Designing a minibinder against a bacterial DUF4286 family protein

The surface this binder covers is formed by a helical stretch of the target, the strands beside it and a short connecting loop. The target is a bacterial DUF4286 family protein, possibly just one domain of it, and the binder is a 67-residue helical miniprotein. All structures and effects here come from computation, not from experiment.

Target sequence: MIIYEVNLTVNNSVAEQYEKWLTDHIREMLSFEGFISADWYEVEGSESNKSVWSIHYRLKNRESLENYFREHAQRMRQEGLRRFAGKFSAHRRILLQKENLAAEA

Starting binder: EEELAYFFLGMDDEEKRGIMAFLQEAFEATEDEEERRRIERMMEEIMRALEAFWELEDEMLLRALQQ

Predicted structure:
């Protein structure tokens, strides 16, 4: 299981519109094979004129991510660019869980 | 045509996105059909340059995952 992390910096001038679009965008992402869930975080301490979000997509395995990059990623990114070109940026990385440490009960 | 594609490939990612936004506004504002077609070709070239960049970025992410 892997996390595909997408970090978004969005100009506040379009943040409300972007958020509505992003909700539907994430739902479409979750329709692709091997996508299990998405956690959507707001990042505190951002610049005064920007909203910063981090989306953690949980995927079954590496092959699911490879398939997404090959089959869907270009189209999905084009959709955001066509609507919000110049008003957002995206930064992507992959997270592998090293450990799951829990508080003792 | 090739020269235009080379020009867009030489820009960084943020510059390409800014030019795309400008071209989209210009496309909506112009009524001249030939000008609209010229703007559409420019947007297509920038999109191709962005797609090439995205493919490279995806390859780098997947390579890091193999380590």
């Amino acid at each position: 299981m892997i996390i595909y992390e997408v970090n978004l910096t969005v100009n506040n001038s379009v943040a409300e519109q972007y958020e509505k679009w992003l909700t539907d965008h994430i739902r479409e992402m979750l329709s692709f094979e091997g996508f299990i869930s998405a956690d959507w975080y707001e990042v505190e301490g951002s610049e005064s004129n920007k909203s910063v979000w981090s989306i953690h997509y949980r995927l079954k395995n590496r092959e699911s991510l490879e398939n997404y990059f090959r089959e869907h990623a270009q189209r999905m990114r084009q959709e955001g660019l066509r609507r919000f070109a110049g008003k957002f940026s995206a930064h992507r990385r992959i997270l592998l869980q090293k450990e799951n440490l829990a508080a003792e009960a | 045509e090739e020269e235009l594609a080379y020009f867009f490939l030489g820009m960084d990612d943020e510059e390409k996105r800014g030019i795309m936004a400008f071209l989209q506004e210009a496309f909506e504002a112009t009524e001249d059909e030939e000008e609209r077609r010229r703007i559409e070709r420019m947007m297509e070239e920038i999109m191709r340059a962005l797609e090439a960049f995205w493919e490279l970025e995806d390859e780098m992410l997947l390579r890091a995952l193999q380590q």

Each variant is built on the working design, meaning the best so far, and judged against it. Residues belong to the binder unless I assign them to the target.

We begin with E51Q and E55N in the third helix. Glu51 packs on target Gln74 and hydrogen-bonds to target Gln74 and Gln78, while Glu55 only grazes the former. Owing to these replacements, the complex is predicted to weaken. No reliable pose emerges, so the cause is unclear.

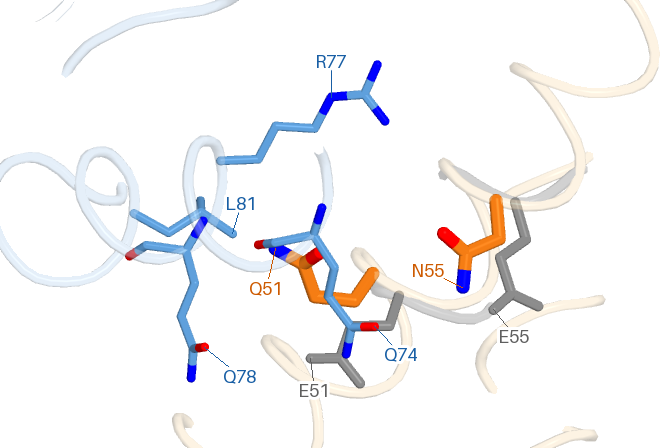
E51Q and E55N near target Gln74, Arg77, Gln78 and Leu81, with old side chains gray, new ones orange and target residues blue. Throughout, dashed lines are the polar contacts of just the one model drawn; a bond that most other predictions lack is treated as absent in the text.

Next come G18A, M20L and D58I. Gly18 has no steady contact, Met20 packs on target Leu81 and Ala85, and Asp58 lies against target Phe69 while forming a salt bridge with target Arg77. The set greatly weakens predicted binding, and the binder's placement becomes uncertain. Isoleucine cannot keep that salt bridge, which may be part of the cost.

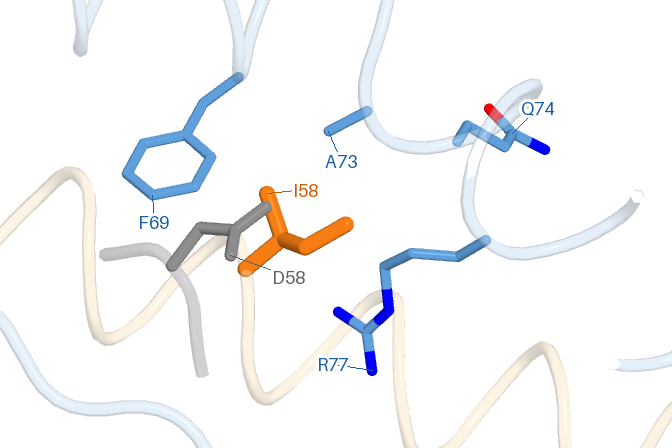
D58I with target Phe69, Ala73, Gln74 and Arg77.

Another variant pairs M20V, at that same methionine, with L62Q. Leu62 packs on target Arg62, Leu65, Glu66 and Phe69, and its backbone hydrogen-bonds to the arginine. When it comes to this pair, predicted binding gets worse, with no dependable pose. Shortening one hydrophobic side chain and making another polar plausibly costs packing.

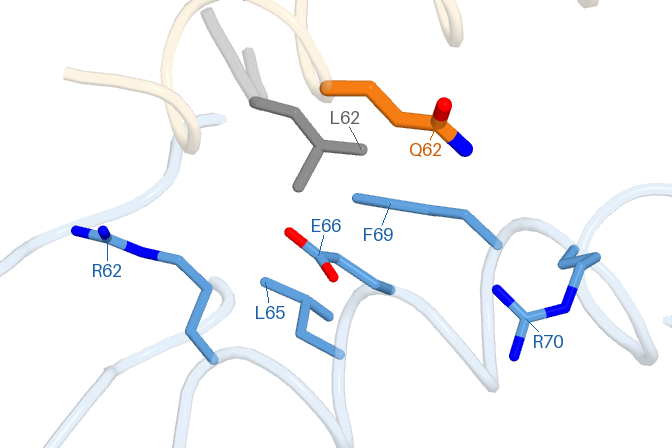
L62Q among target Arg62, Leu65, Glu66, Phe69 and Arg70.

Consider E55Y, E57R and L65Q. Glu55 is peripheral, Glu57 forms a salt bridge with target Arg92, and Leu65 rests on target Arg62, Ile94 and Leu96. Compared with the working design, this variant is predicted to reduce affinity sharply. The model cannot place it confidently, but an arginine facing an arginine and an amide on a greasy patch are both suspects.

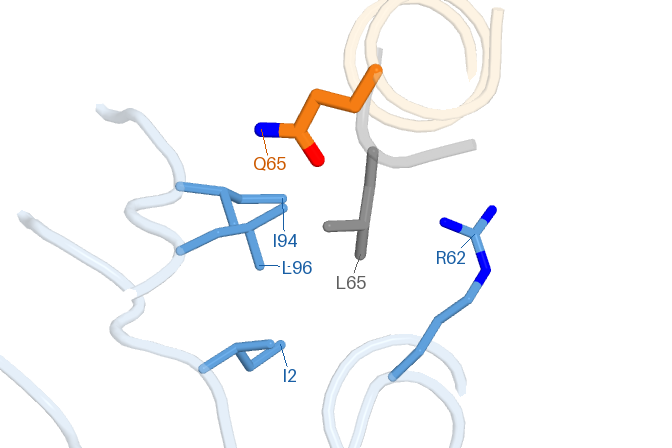
L65Q, laid onto the earlier pose, with target Ile2, Arg62, Ile94 and Leu96.

E51H and L61W replace the hydrogen-bonding Glu51 and a leucine that packs on target Arg92, Arg93 and Ile94. There is reason to expect that they make binding much weaker. Without a trustworthy pose, neither replacement can be singled out.

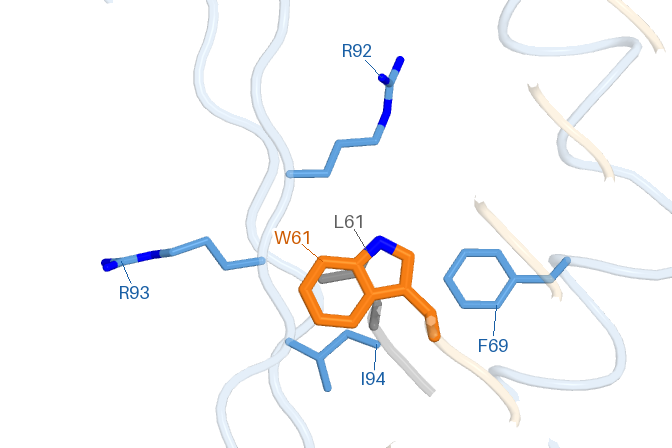
L61W beside target Phe69, Arg92, Arg93 and Ile94.

R17F stands alone, in the second helix. Arg17 packs on target Leu81 and sits close to the like charge of target Arg92. Owing to this replacement, the modelled complex strengthens, and it becomes the working design. Phe17 packs on target Leu81 and Phe88, while Asp13 now touches target Ser89 and hydrogen-bonds to the backbone of target Ala90. The ring probably both relieves repulsion and suits these hydrophobic neighbors.

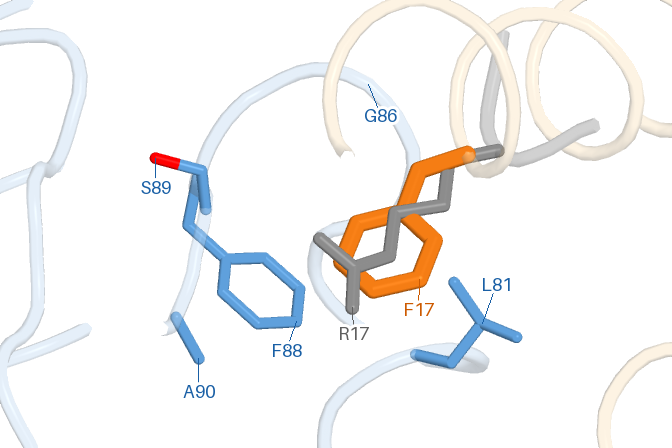
R17F with target Leu81, Gly86, Phe88, Ser89 and Ala90.

E51Y and L65Y put tyrosines in place of Glu51, by target Gln74 and Gln78, and Leu65, by target Arg62, Ile94 and Leu96. The pair weakens predicted binding. Both tyrosines keep the old partners, Leu61 gains target Phe69, and Met20 loses target Ala85. Such modest shifts do not really explain the result.

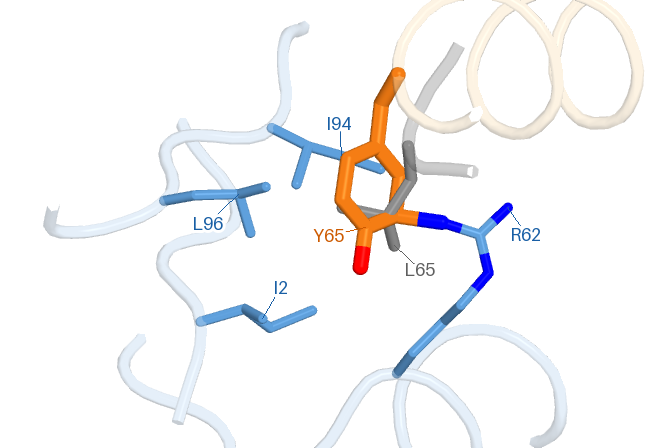
L65Y against target Ile2, Arg62, Ile94 and Leu96.

Now take M20L, L61W and L62M together. In the working design, Met20 packs on target Leu81 and Ala85, Leu61 on target Arg92, and Leu62 on target Arg62, Glu66 and Phe69. With this combination, predicted binding gets better, and all three are carried forward.

The pose shifts. Trp61 spans target Phe69, Arg92, Arg93 and Ile94, Met62 lies on target Glu66, Phe69 and Arg70, and Leu20 only brushes the surface. Phe17 trades target Leu81 for target Ser89 and Ala90, Asp13 loses its contacts, and Glu28 gains a salt bridge with target Lys87. The broad indole may help by bridging helix and strand, but no variant isolates it. Both L61W and M20L appeared in losing variants earlier, so context evidently matters.

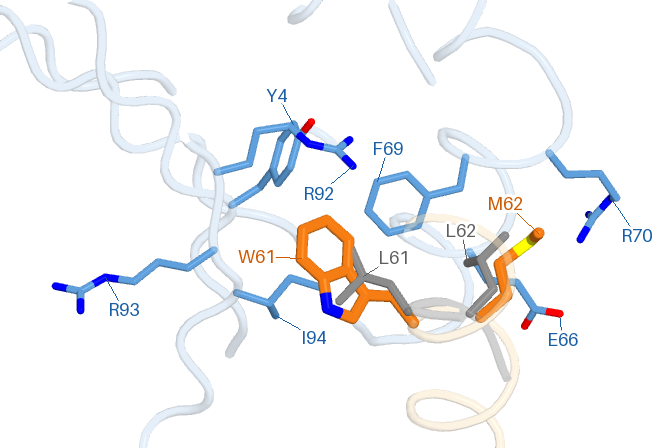
L62M and L61W, with the old binder laid onto the new pose, near target Glu66, Phe69, Arg70, Arg92 and Ile94.

F17I, W61Y and L65E come next. Phe17 covers target Phe88, Ser89 and Ala90, Trp61 makes the bridge just described, and Leu65 now lies on target Arg62, Leu65, Glu66 and Phe69. Relative to the working design, the variant is predicted to lose a great deal of affinity, and no convincing pose is found. Smaller side chains at 17 and 61, and an acid near target Glu66, could each contribute.

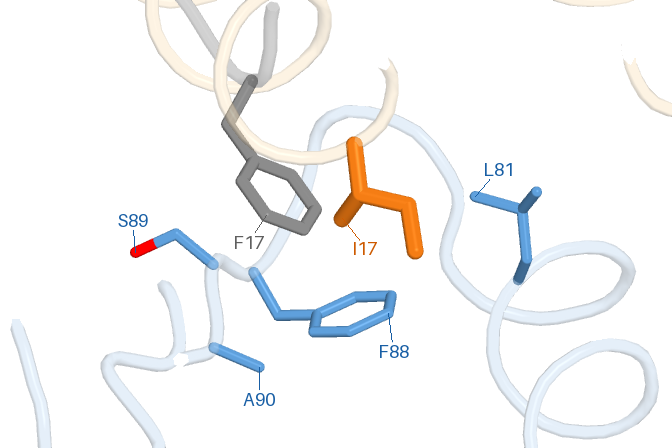
F17I with target Leu81, Phe88, Ser89 and Ala90.

E57S, D58E and L65K alter that same Leu65 and two acids: Glu57 pairs with target Arg92, and Asp58 with target Arg77 and Arg92. We can expect much weaker binding from this set. The docking is uncertain, but serine gives up a salt bridge, glutamate changes the reach of the other acid, and lysine brings positive charge toward target Arg62.

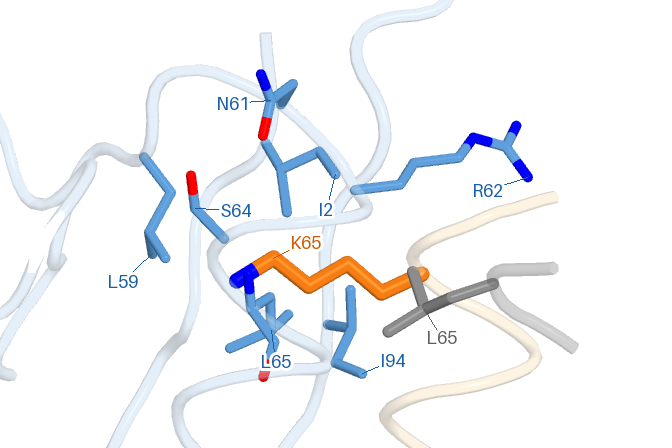
L65K, laid onto the earlier pose, near target Ile2, Arg62, Leu65 and Ile94.

Then there are E15Q, Q24R and E51M. Glu15 has no steady contact, and Gln24 skims the target loop from Ala85 to Lys87. Glu51 packs on target Gln78 and Leu81, hydrogen-bonds to the former and pairs with target Arg82. Owing to these replacements, the complex is predicted to strengthen, giving a new working design.

Gln15 stays clear of the target. Arg24 hydrogen-bonds to the backbone of target Ala85 and packs on target Gly86 and Lys87, while Met51 lies along target Gln74, Arg77, Gln78 and Leu81. Arginine's reach and methionine's flexible nonpolar chain may together outweigh the lost salt bridge.

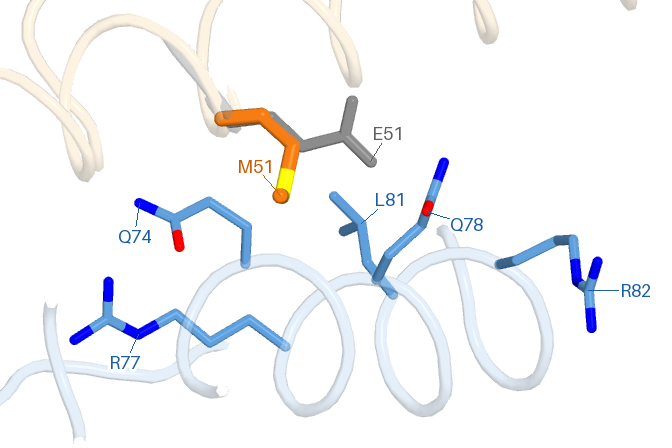
E51M along target Gln74, Arg77, Gln78, Leu81 and Arg82.

E28Y, W54D and W61A replace the partner of target Lys87, a tryptophan on target Arg77 and Leu81, and another on target Phe69, Arg92 and Ile94. The trio severely weakens predicted binding and leaves no credible pose. Removing two large rings probably strips away much of the packing surface.

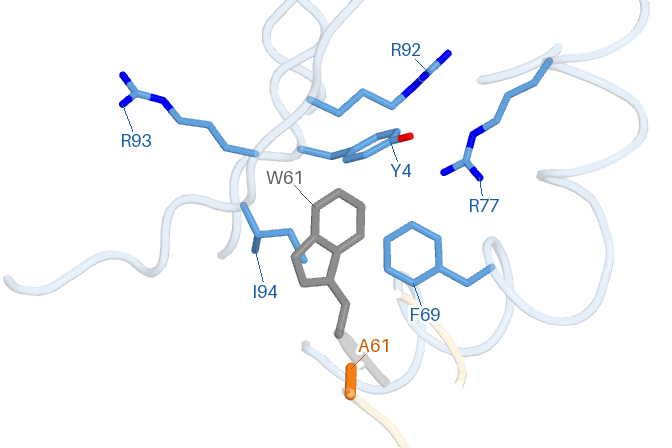
W61A, laid onto the earlier pose, with target Phe69, Arg77, Arg92 and Ile94.

E28Q, E55N and W61I revisit Glu28 and Trp61, along with Glu55, which now packs on target Gln74. As for this set, predicted binding gets far worse. Gln28 loses target Lys87, Asn55 makes only glancing contact, and Ile61 keeps target Phe69 and Ile94 but not target Arg92. New contacts elsewhere, including a salt bridge from Glu57 to target Arg92, apparently cannot compensate. The missing ring and the lost charge at 28 are both plausible causes.

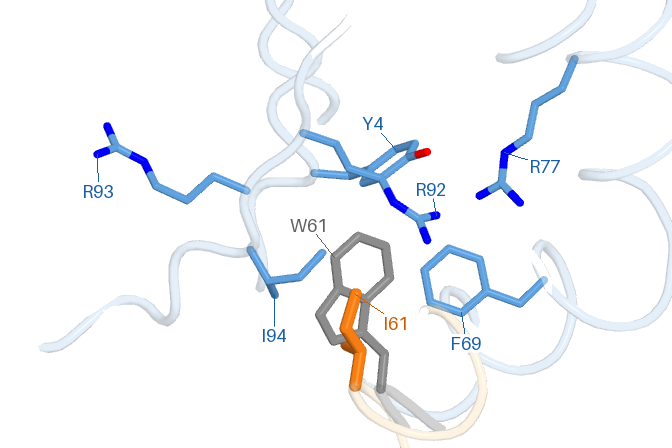
W61I with target Phe69, Arg77, Arg92 and Ile94.

L9S changes a first-helix leucine with no steady target contact. Compared with the working design, it is predicted to roughly preserve affinity, and it is not kept. Ser9 makes no steady contact either, which likely explains the indifference.

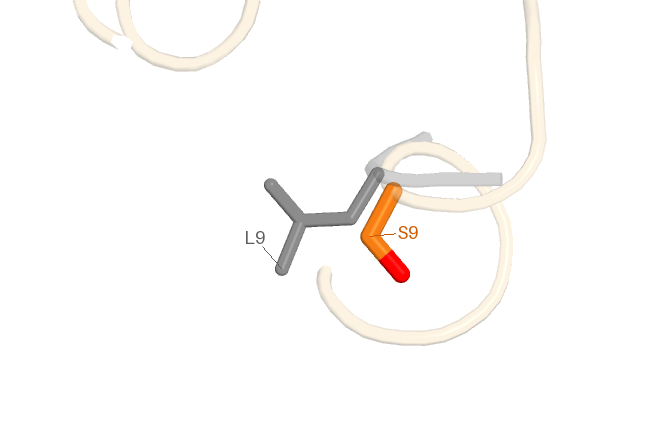
L9S, with no target residue close enough to be drawn.

D13N and K16L replace two second-helix residues that currently lack steady contacts. There is reason to expect that they make binding stronger, and both join the working design. Asn13 hydrogen-bonds to the backbone of target Ala90, Leu20 picks up target Ala85, and Met51 loses target Arg77. An amide suits an exposed strand backbone, though Leu16, still off the target, might contribute by stabilizing the helix.

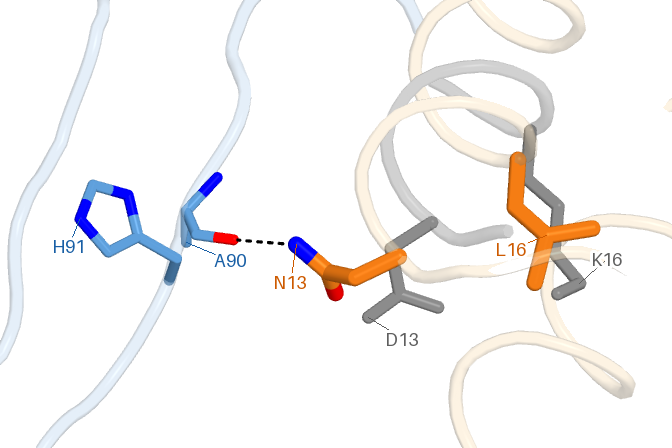
D13N and K16L near target Ala90 and His91.

A21S affects an alanine that just brushes target Gly86. With it, the modelled complex stays about as it was, and the working design keeps Ala21. Serine makes the same faint contact, so its hydroxyl seems to add little.

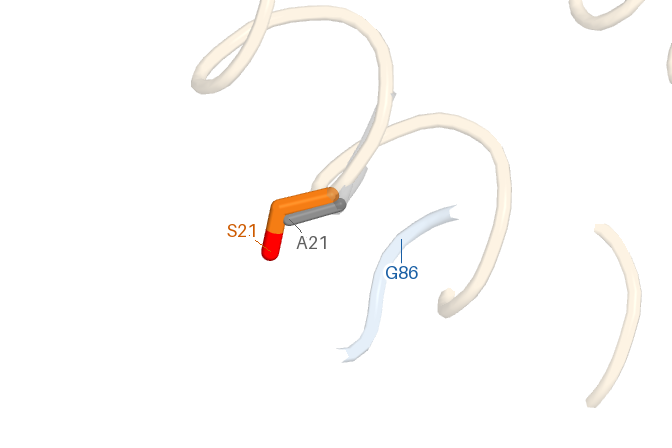
A21S beside target Gly86.

F17Q, on its own, replaces the ring lying over target Phe88, Ser89 and Ala90. It weakens predicted binding. Gln17 touches target Ser89 and hydrogen-bonds to the backbone of target Ala90, but loses target Phe88. Aromatic packing appears to be worth more here than that hydrogen bond.

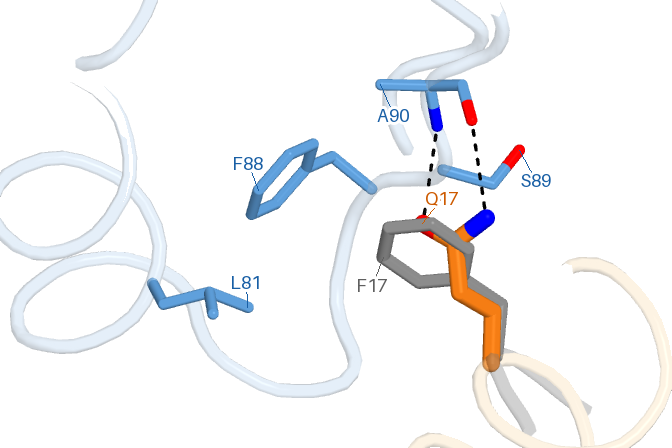
F17Q with target Leu81, Phe88, Ser89 and Ala90.

E33P, I39L and L50I involve two residues away from the interface and Leu50, which packs on target Leu81. When it comes to these, predicted binding stays roughly where it was, and none is adopted. Ile50 keeps the same partner and the other two remain out of contact, while gains and losses elsewhere seem to cancel.

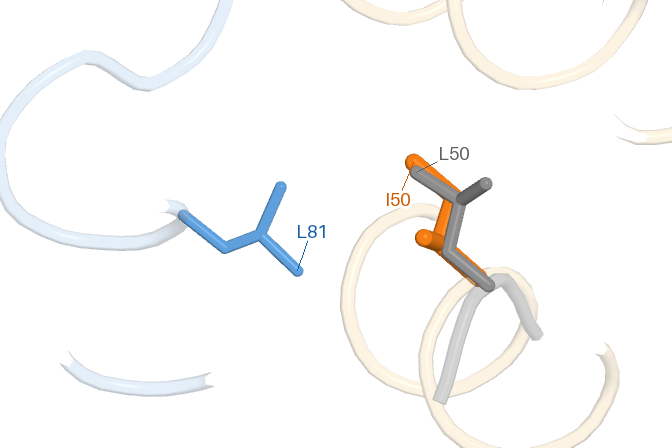
L50I against target Leu81.

R24Q, E28P and M51F replace Arg24 on the target loop, Glu28 at target Lys87, and Met51 on target Gln74, Gln78 and Leu81. Against the working design, they are predicted to reduce affinity drastically, with no settled pose. Both loop contacts are at risk, proline can disrupt the helix, and a rigid ring may fit poorly at 51.

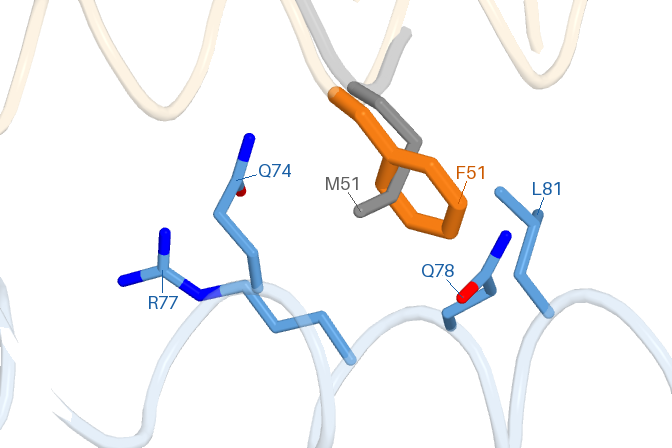
M51F, laid onto the earlier pose, with target Gln74, Arg77, Gln78 and Leu81.

The best design overall carries D13N, E15Q, K16L, R17F, M20L, Q24R, E51M, L61W and L62M. It is predicted to bind far better than the start, with a confidently modelled interface.

Final binder: EEELAYFFLGMDNEQLFGILAFLREAFEATEDEEERRRIERMMEEIMRALMAFWELEDEMWMRALQQ

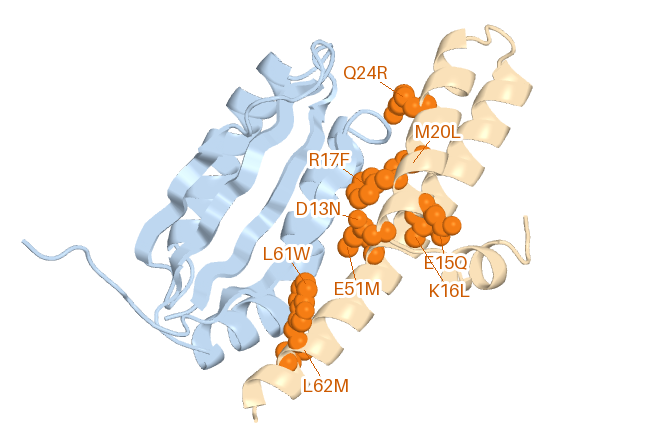
The whole final complex, with the target pale blue, the binder pale orange and side chains that differ from the start as orange spheres.

So what does this target want? The predictions favor an aromatic ring at binder position 17 over target Phe88, the clearest lesson because it was tested alone. The rest comes from combined replacements and is less certain. Tryptophan at 61 is favored across target Phe69, Arg92 and Ile94, with Met62 and Leu65 continuing the nonpolar face. Around target Leu81, the predictions favor Trp54, a flexible methionine at 51 and an aliphatic residue at 50.

The favored polar contacts are Asn13 and Arg24 to the target backbone, Glu28 to target Lys87, and Asp58 to target Arg77. The predictions argue against shrinking either tryptophan, removing those acids, putting arginine or glutamine at 17, or making position 65 polar or charged. Positions 9 and 21 tolerate serine, but show no predicted gain from it.